Engineer: The target is a WG repeat-containing protein from Elizabethkingia, possibly a single domain of it.

Target sequence: MAIVLDSKEGWIGIDKKGTIILRPYIYDNGPDYVEEGLFRFTEGKKIGFANLNGVKIITAQFDFVTPFKDGLAEYYIGGERIYENGKTAAQIDKDGGSLEDLHWSWGENVTEYGYINKSGQRFKEIISLKKGVRQAITFQNKKILLDKKGQVIKKY

Starting minibinder: SHMFAYFKLIRKLRLLIEEINESTADEYKSLKKQAKKIFKEIVKAFKAMKDDDDDDDKDEKKKKMLKNMEERIKILKEIVEEYLEEMEKELN

Structure prediction before any mutation:
Amino acid sequence: MAIVLDSKEGWIGIDKKGTIILRPYIYDNGPDYVEEGLFRFTEGKKIGFANLNGVKIITAQFDFVTPFKDGLAEYYIGGERIYENGKTAAQIDKDGGSLEDLHWSWGENVTEYGYINKSGQRFKEIISLKKGVRQAITFQNKKILLDKKGQVIKKY
Amino acid sequence: SHMFAYFKLIRKLRLLIEEINESTADEYKSLKKQAKKIFKEIVKAFKAMKDDDDDDDKDEKKKKMLKNMEERIKILKEIVEEYLEEMEKELN
Repeated sequence: MAIVLDSKEGWIGIDKKGTIILRPYIYDNGPDYVEEGLFRFTEGKKIGFANLNGVKIITAQFDFVTPFKDGLAEYYIGGERIYENGKTAAQIDKDGGSLEDLHWSWGENVTEYGYINKSGQRFKEIISLKKGVRQAITFQNKKILLDKKGQVIKKY
Repeated sequence: SHMFAYFKLIRKLRLLIEEINESTADEYKSLKKQAKKIFKEIVKAFKAMKDDDDDDDKDEKKKKMLKNMEERIKILKEIVEEYLEEMEKELN
């Protein structure tokens, strides 16, 4: 798979035949960076993760999601961008402003948020501990441990 | 918005916990105090968010989210307190 800029389609992921197989998430005016072997891709308004071979490791299911760091990504269901002036895109447009070059964060009208590992397991909350071990809370409110790669550590 | 402030404070708390992980005994007391202060700010941001929503009782999705956030705050407090106790045992 190759990521290319097309004059009509913008940034696209193509196979050896030139067939479009995915569309990368756009960050910093270009295709998403590869972090920990994965990059974000879009299908409609939803975001997922693919590897460099174009394999979709996590299907497009998030309204927003961060890149992977230490085997975890922060995900959001619902919500919208909040720009540096505290306004949504609609509020800025109503005021006659421009979205260009404004910094934003995801965080308004969110209905679900949490963390996902590369295996597709979701966690409610994460706290880092000493020695690269992390405590996670499941959506069943159980305390578990994750390793540095975001994988569940078996209890002895 | 208050929800935006809440997420910023949660991220700040996580960074502070990482700093505590690498702290000396001398650094720990100040960092622990900062962690408690940030947690109070998280609670304050949540309460402000809840008060802003009281005028509009019709939004069931937002009510469910606020209830889930309140539960997360309680669980997060418990986890952080347990972690700080463990750090104190290791630092003496």

Analyst: All structures and outcomes here are computational predictions, and none comes from an assay.

Engineer: What does I17V do in the binder's first helix?

Analyst: The prediction is essentially unchanged, so the starting design remains the parent. Isoleucine only grazes target I127 and S128, as does valine, so the missing methyl group probably had little to do.

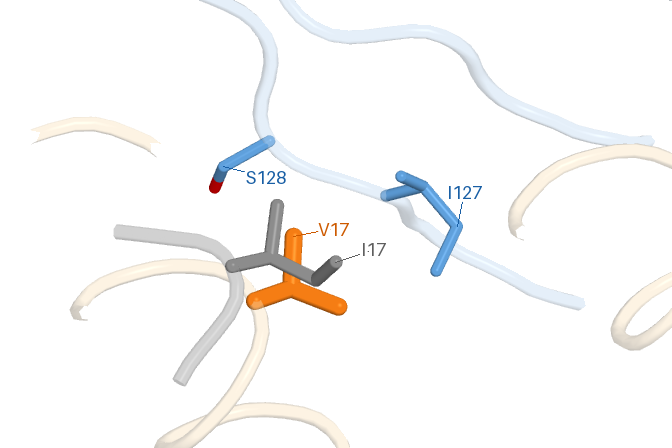
I17V beside target I127 and S128, with the old side chain gray, the new one orange and target residues blue. Only one of the repeated predictions is pictured each time, with dashes for its possible hydrogen bonds; the discussion ignores those that don't recur across predictions.

Engineer: What about R72K, I75A, L76I and E90K, all in the third helix?

Analyst: That variant comes out behind in the prediction and is dropped. In the parent, R72 hydrogen-bonds to the backbone of target Y113 and K124 and pairs with E125. Binder I75 rests against target I137 and N141, L76 against I127, and E90 pairs with K130. The variant has no reliable placement, so its contacts cannot identify a culprit.

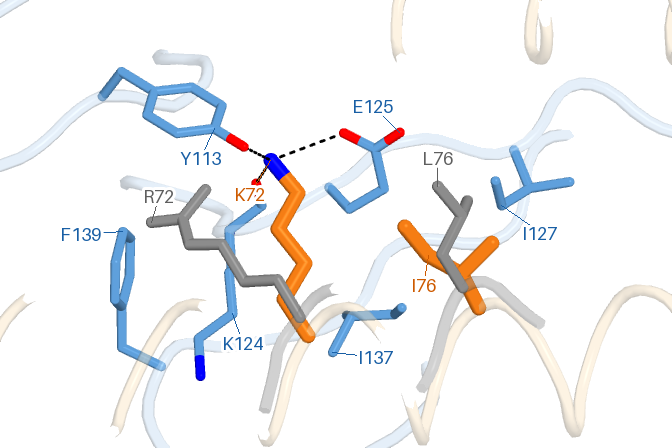
R72K and L76I with target Y113, K124, E125 and I127.

Engineer: And S1H, R14E, E18Y and I79P?

Analyst: They are expected to hurt badly, leaving no dependable binding pose, so the parent stays. Binder S1 had hydrogen-bonded to target E108, while E18 only brushed S128. R14E puts an acid where arginine paired with target E74 and E125. I79P puts a helix breaker where isoleucine met target I127, Q135 and I137. Either could plausibly do damage, but neither is tested alone.

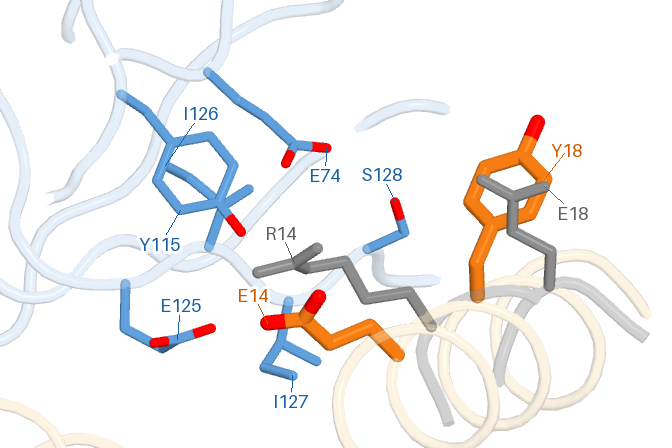
R14E and E18Y near target E74, Y115, E125 and S128, with the variant laid onto the parent's pose.

Engineer: How does F4L fare, early in the first helix?

Analyst: It comes out ahead in the prediction and becomes the parent. Leucine keeps phenylalanine's contacts with target I82 and S105 and also reaches G107. A branched, flexible side chain may fit these strands more closely than a flat ring.

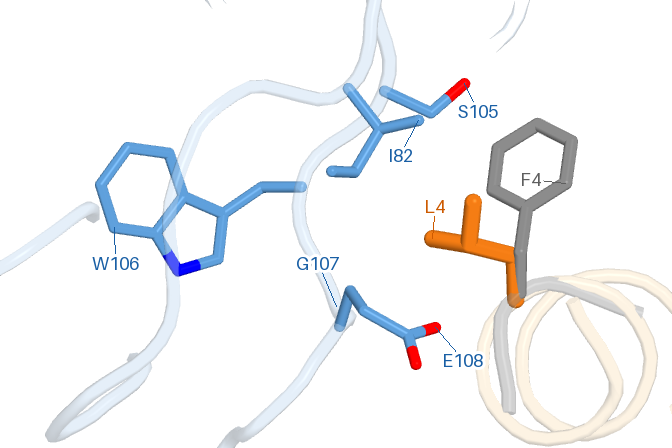
F4L with target I82, S105 and G107.

Engineer: What happens with F7V, R72K, I79L and Y83E?

Analyst: This set is expected to hurt and is not kept. In the first helix, F7 covered target Y76, G107, V110 and Y113, whereas valine reaches only Y113. Binder K72 keeps arginine's backbone hydrogen bonds and salt bridge but stops packing against target Y113. Binder L79 adds target Q135 and K143, and E83 still touches L129. Thinner packing around the target's tyrosines is a possible cause.

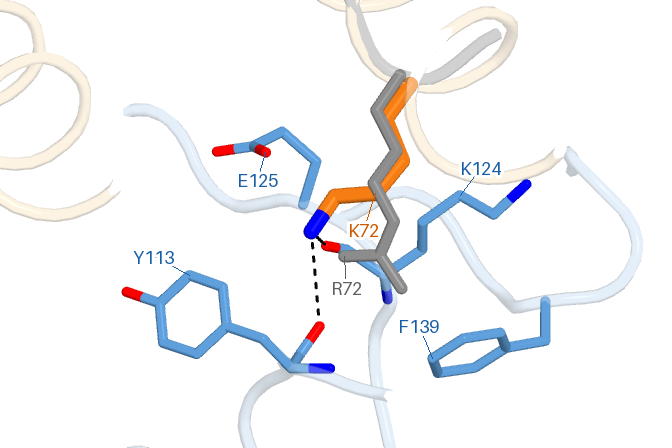
R72K with target Y113, K124 and E125.

Engineer: What about I79M alone, in the third helix?

Analyst: The prediction puts it far ahead, and it is the new parent. Isoleucine touched target I127 and I137; methionine keeps those and extends to E125, I126 and Q135. Its longer, unbranched chain seems to spread better across these strands, even though binder R14 loses its salt bridge to target E125.

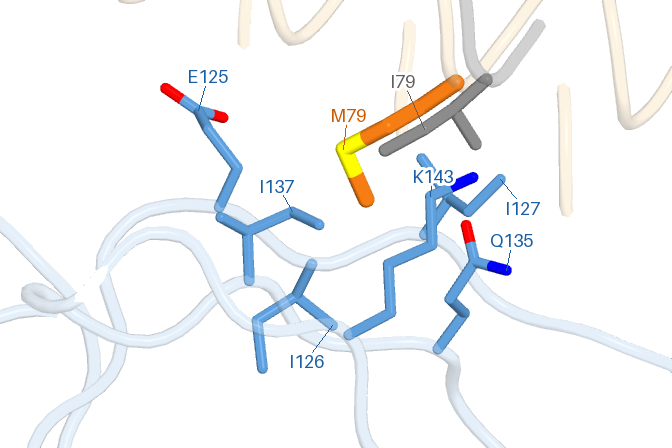
I79M with target E125, I126, I127, Q135 and I137.

Engineer: And M3F, Y6E, R11V and E82L together?

Analyst: They come out far behind in the prediction, without a trustworthy pose, and are discarded. Binder M3 had lain against target G107 and E108. Y6E removes the hydrogen-bond partner of target Y113, R11V that of E74 and Y76, and E82L the charge facing K143. Losing these polar pairings together may explain it, though the blame cannot be divided.

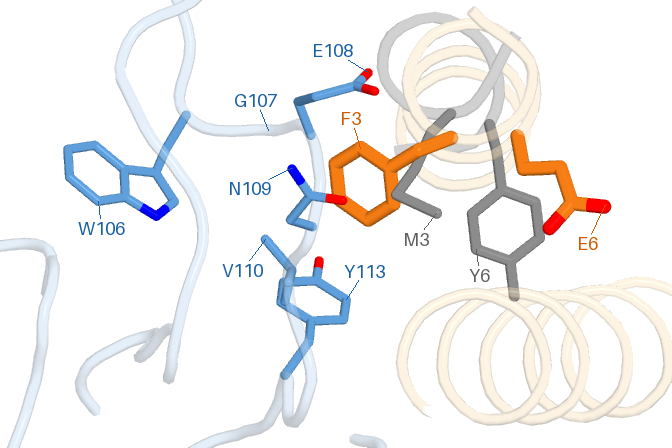
M3F and Y6E near target G107, E108 and Y113.

Engineer: What does M3Q do, at the start of the first helix?

Analyst: It is expected neither to help nor to hurt, so M3 stays. Methionine lay against target G107 and E108, while glutamine's amide hydrogen-bonds to the backbone of the E108, N109 and V110 loop. Those bonds may merely replace ones otherwise made with water.

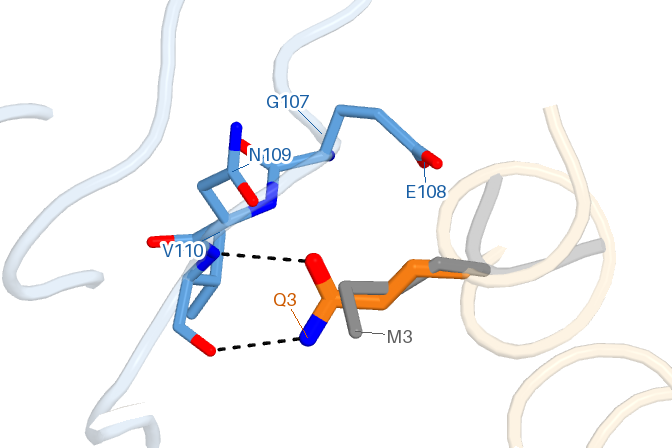
M3Q with target G107, E108, N109 and V110.

Engineer: How about L4V, F7L, R72E and Y83F?

Analyst: The variant falls far behind in the prediction, and the parent stands. Binder V4 loses target S105, W106 and E108, L7 loses G107 and V110, and F83 only skims S128 and L129. Binder E72 gives up arginine's backbone hydrogen bonds and sets a negative charge beside target E125. That repulsion is a likely contributor, alongside the reduced packing.

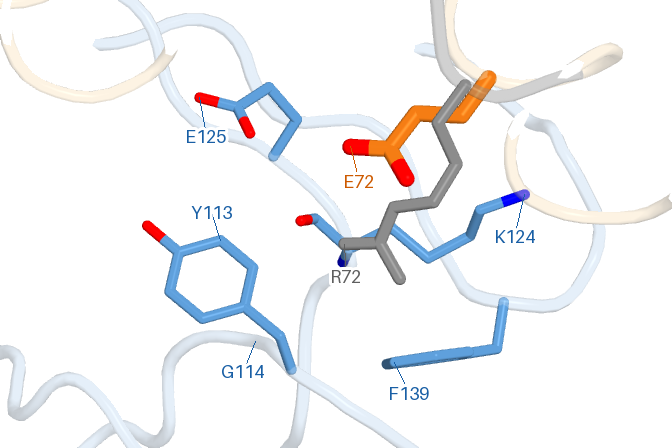
R72E with target Y113, K124 and E125.

Engineer: And L4K, I17V, K61T and R72S?

Analyst: These are expected to hurt greatly and are not carried forward. The binder shifts to a different pose, where its K4 has no stable partner, V17 meets target K17, T61 hydrogen-bonds to target N29, and S72 to the backbone of target I3. Removing both the leucine's packing and the arginine's polar network may leave too little to hold the original site.

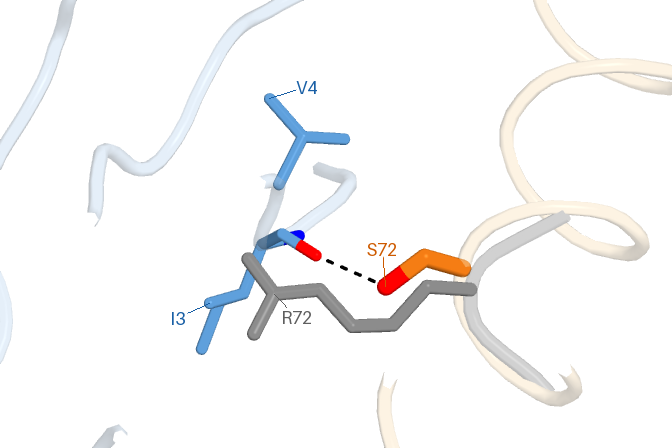
R72S near target I3 and V4, with the parent binder laid onto the new pose.

Engineer: What about N21V in the first helix, with M65I, M69V and Y83F in the third?

Analyst: Together they come out ahead in the prediction and form the new parent. Binder V21 trades asparagine's backbone hydrogen bonds for packing along target S128, L129 and K130. Binder I65 covers target N109, V110 and T111, where methionine met T111 and Y113. Binder V69 still hardly reaches target Y113, and F83 keeps tyrosine's contacts with I127 and L129. Nonpolar contact may suit these edges, but no single replacement can claim the gain.

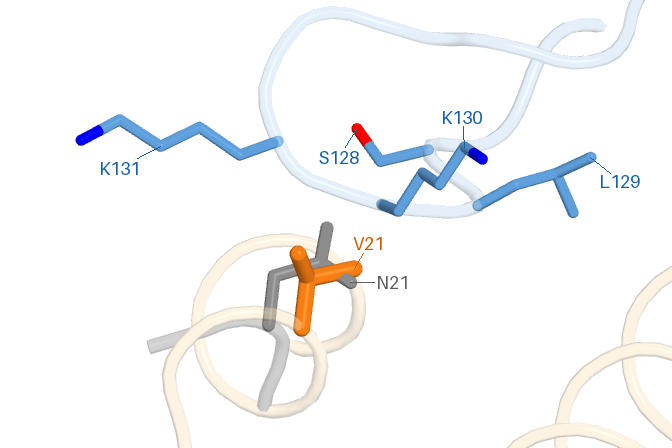
N21V with target S128, L129 and K130.

Engineer: What does I17S do in the first helix?

Analyst: It comes out level in the prediction and is not adopted. Isoleucine now rests against target I127 and S128; serine loses I127 but hydrogen-bonds to the S128 backbone. That looks like an even trade at a tolerant position.

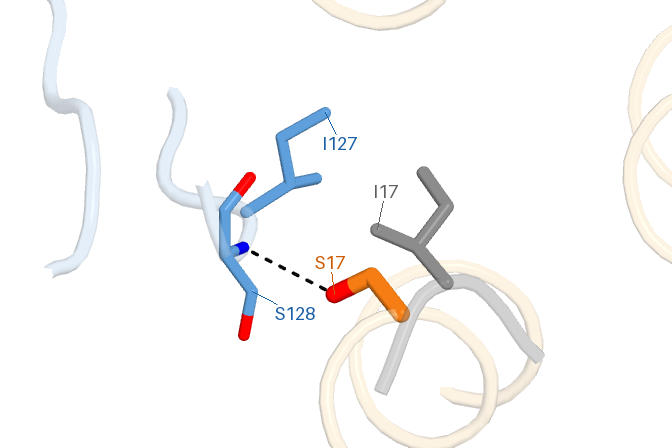
I17S with target I127 and S128.

Engineer: And E82N, in the third helix?

Analyst: Little change is expected, so E82 stays. Its salt bridge to target K143 gives way to a hydrogen bond from asparagine to target Q135. Binder E78 picks up the pairing with K143, which may offset the loss.

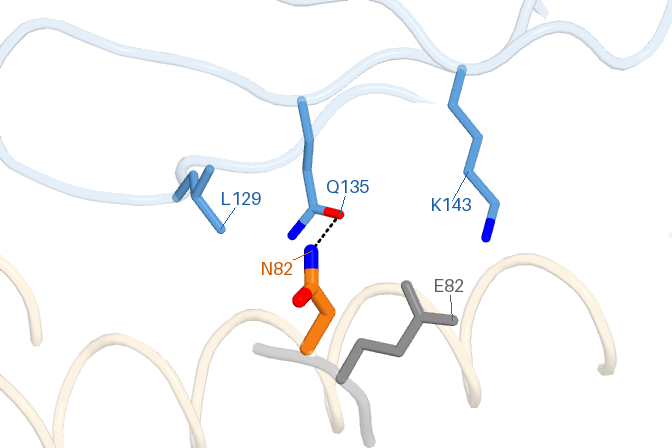
E82N with target Q135 and K143.

Engineer: How does R14K fare in the first helix?

Analyst: The prediction barely moves, and the parent is retained. Arginine paired with target E74 and leaned on Y115. Lysine pairs with target E125 instead and hydrogen-bonds to Y115 and the I126 backbone, while binder R72 loses its own bridge to E125. Either positive side chain appears to suit this acidic patch.

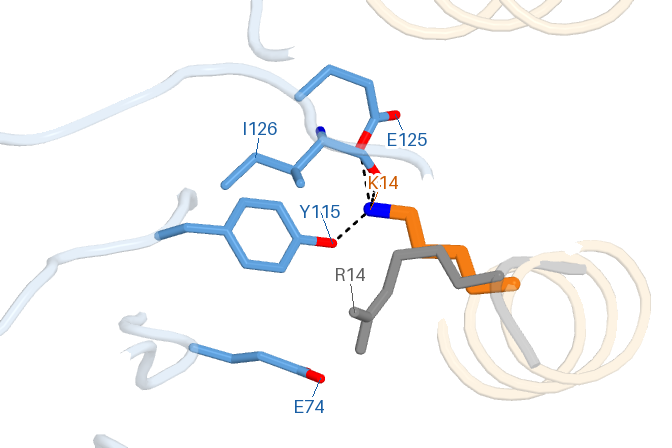
R14K with target E74, Y115, E125 and I126.

Engineer: What about N68F, in the third helix?

Analyst: It is expected to hurt, so N68 stays. Asparagine hydrogen-bonded to target E112. Phenylalanine lies against E112 and Y113 but cannot make that bond, and binder Y6 and R72 both lose side-chain contact with target Y113. The ring may be crowding out better partners.

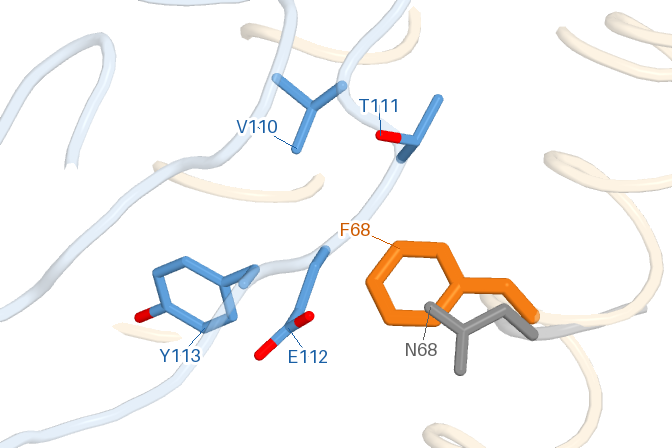
N68F with target E112 and Y113.

Engineer: And R72V, further along that helix?

Analyst: On its own it comes out far behind in the prediction, with no credible pose, and is dropped. Arginine paired with target E112 and E125, hydrogen-bonded to the backbone of Y113 and K124, and packed against that stretch. Valine lacks the reach, charge and side-chain hydrogen-bond donors for this, which suggests R72 anchors the interface.

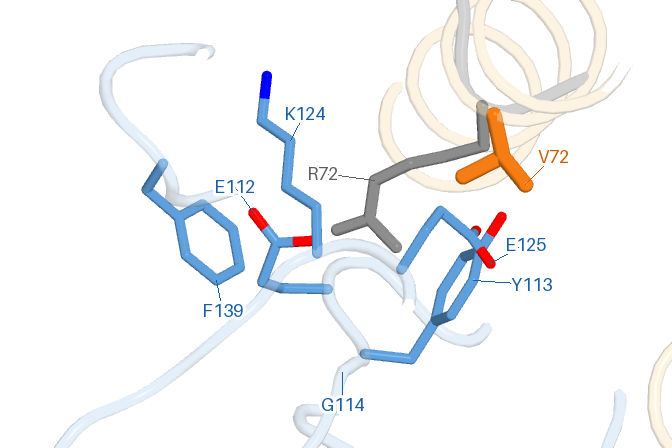
R72V near target E112, Y113, K124 and E125, with the variant laid onto the parent's pose.

Engineer: Which design is best overall?

Analyst: The one carrying F4L, I79M, N21V, M65I, M69V and Y83F. It comes out far ahead of the start in the prediction, with a confidently modelled interface.

Final minibinder: SHMLAYFKLIRKLRLLIEEIVESTADEYKSLKKQAKKIFKEIVKAFKAMKDDDDDDDKDEKKKKILKNVEERIKILKEMVEEFLEEMEKELN

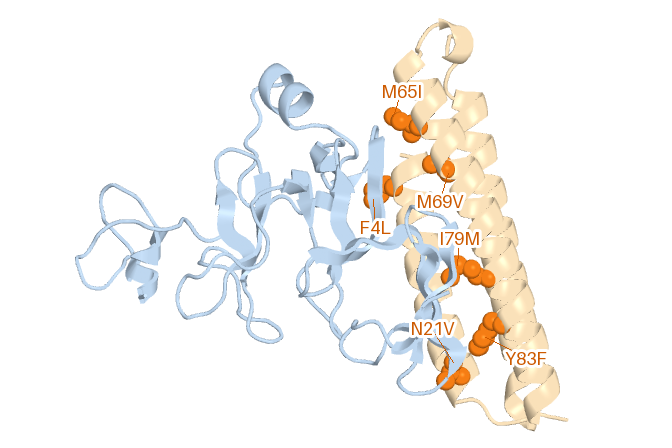
The whole final complex, with the target pale blue, the binder pale orange and side chains changed from the start as orange spheres.

Engineer: What does this target want from a binder?

Analyst: The predictions favor arginine at binder position 72, reaching target E112, E125 and the nearby backbone. Every variant that replaces it falls behind, though only valine is tested alone. They also favor methionine at 79, across target I127, Q135 and I137, and leucine at 4, against I82 and S105. Position 68 does better with asparagine bonding to target E112 than with a bulky ring.

Evidence from grouped replacements is less certain. It supports keeping binder F7 against the target's tyrosines, Y6 bonding to Y113, and R11 facing E74 and Y76, along with nonpolar residues at binder 21, 65 and 83. Binder position 14 accepts arginine or lysine, while 3, 17 and 82 tolerate the polar single replacements tried. The predictions argue against acids facing target E74 or E125, proline within the third helix, and shrinking the main packing residues.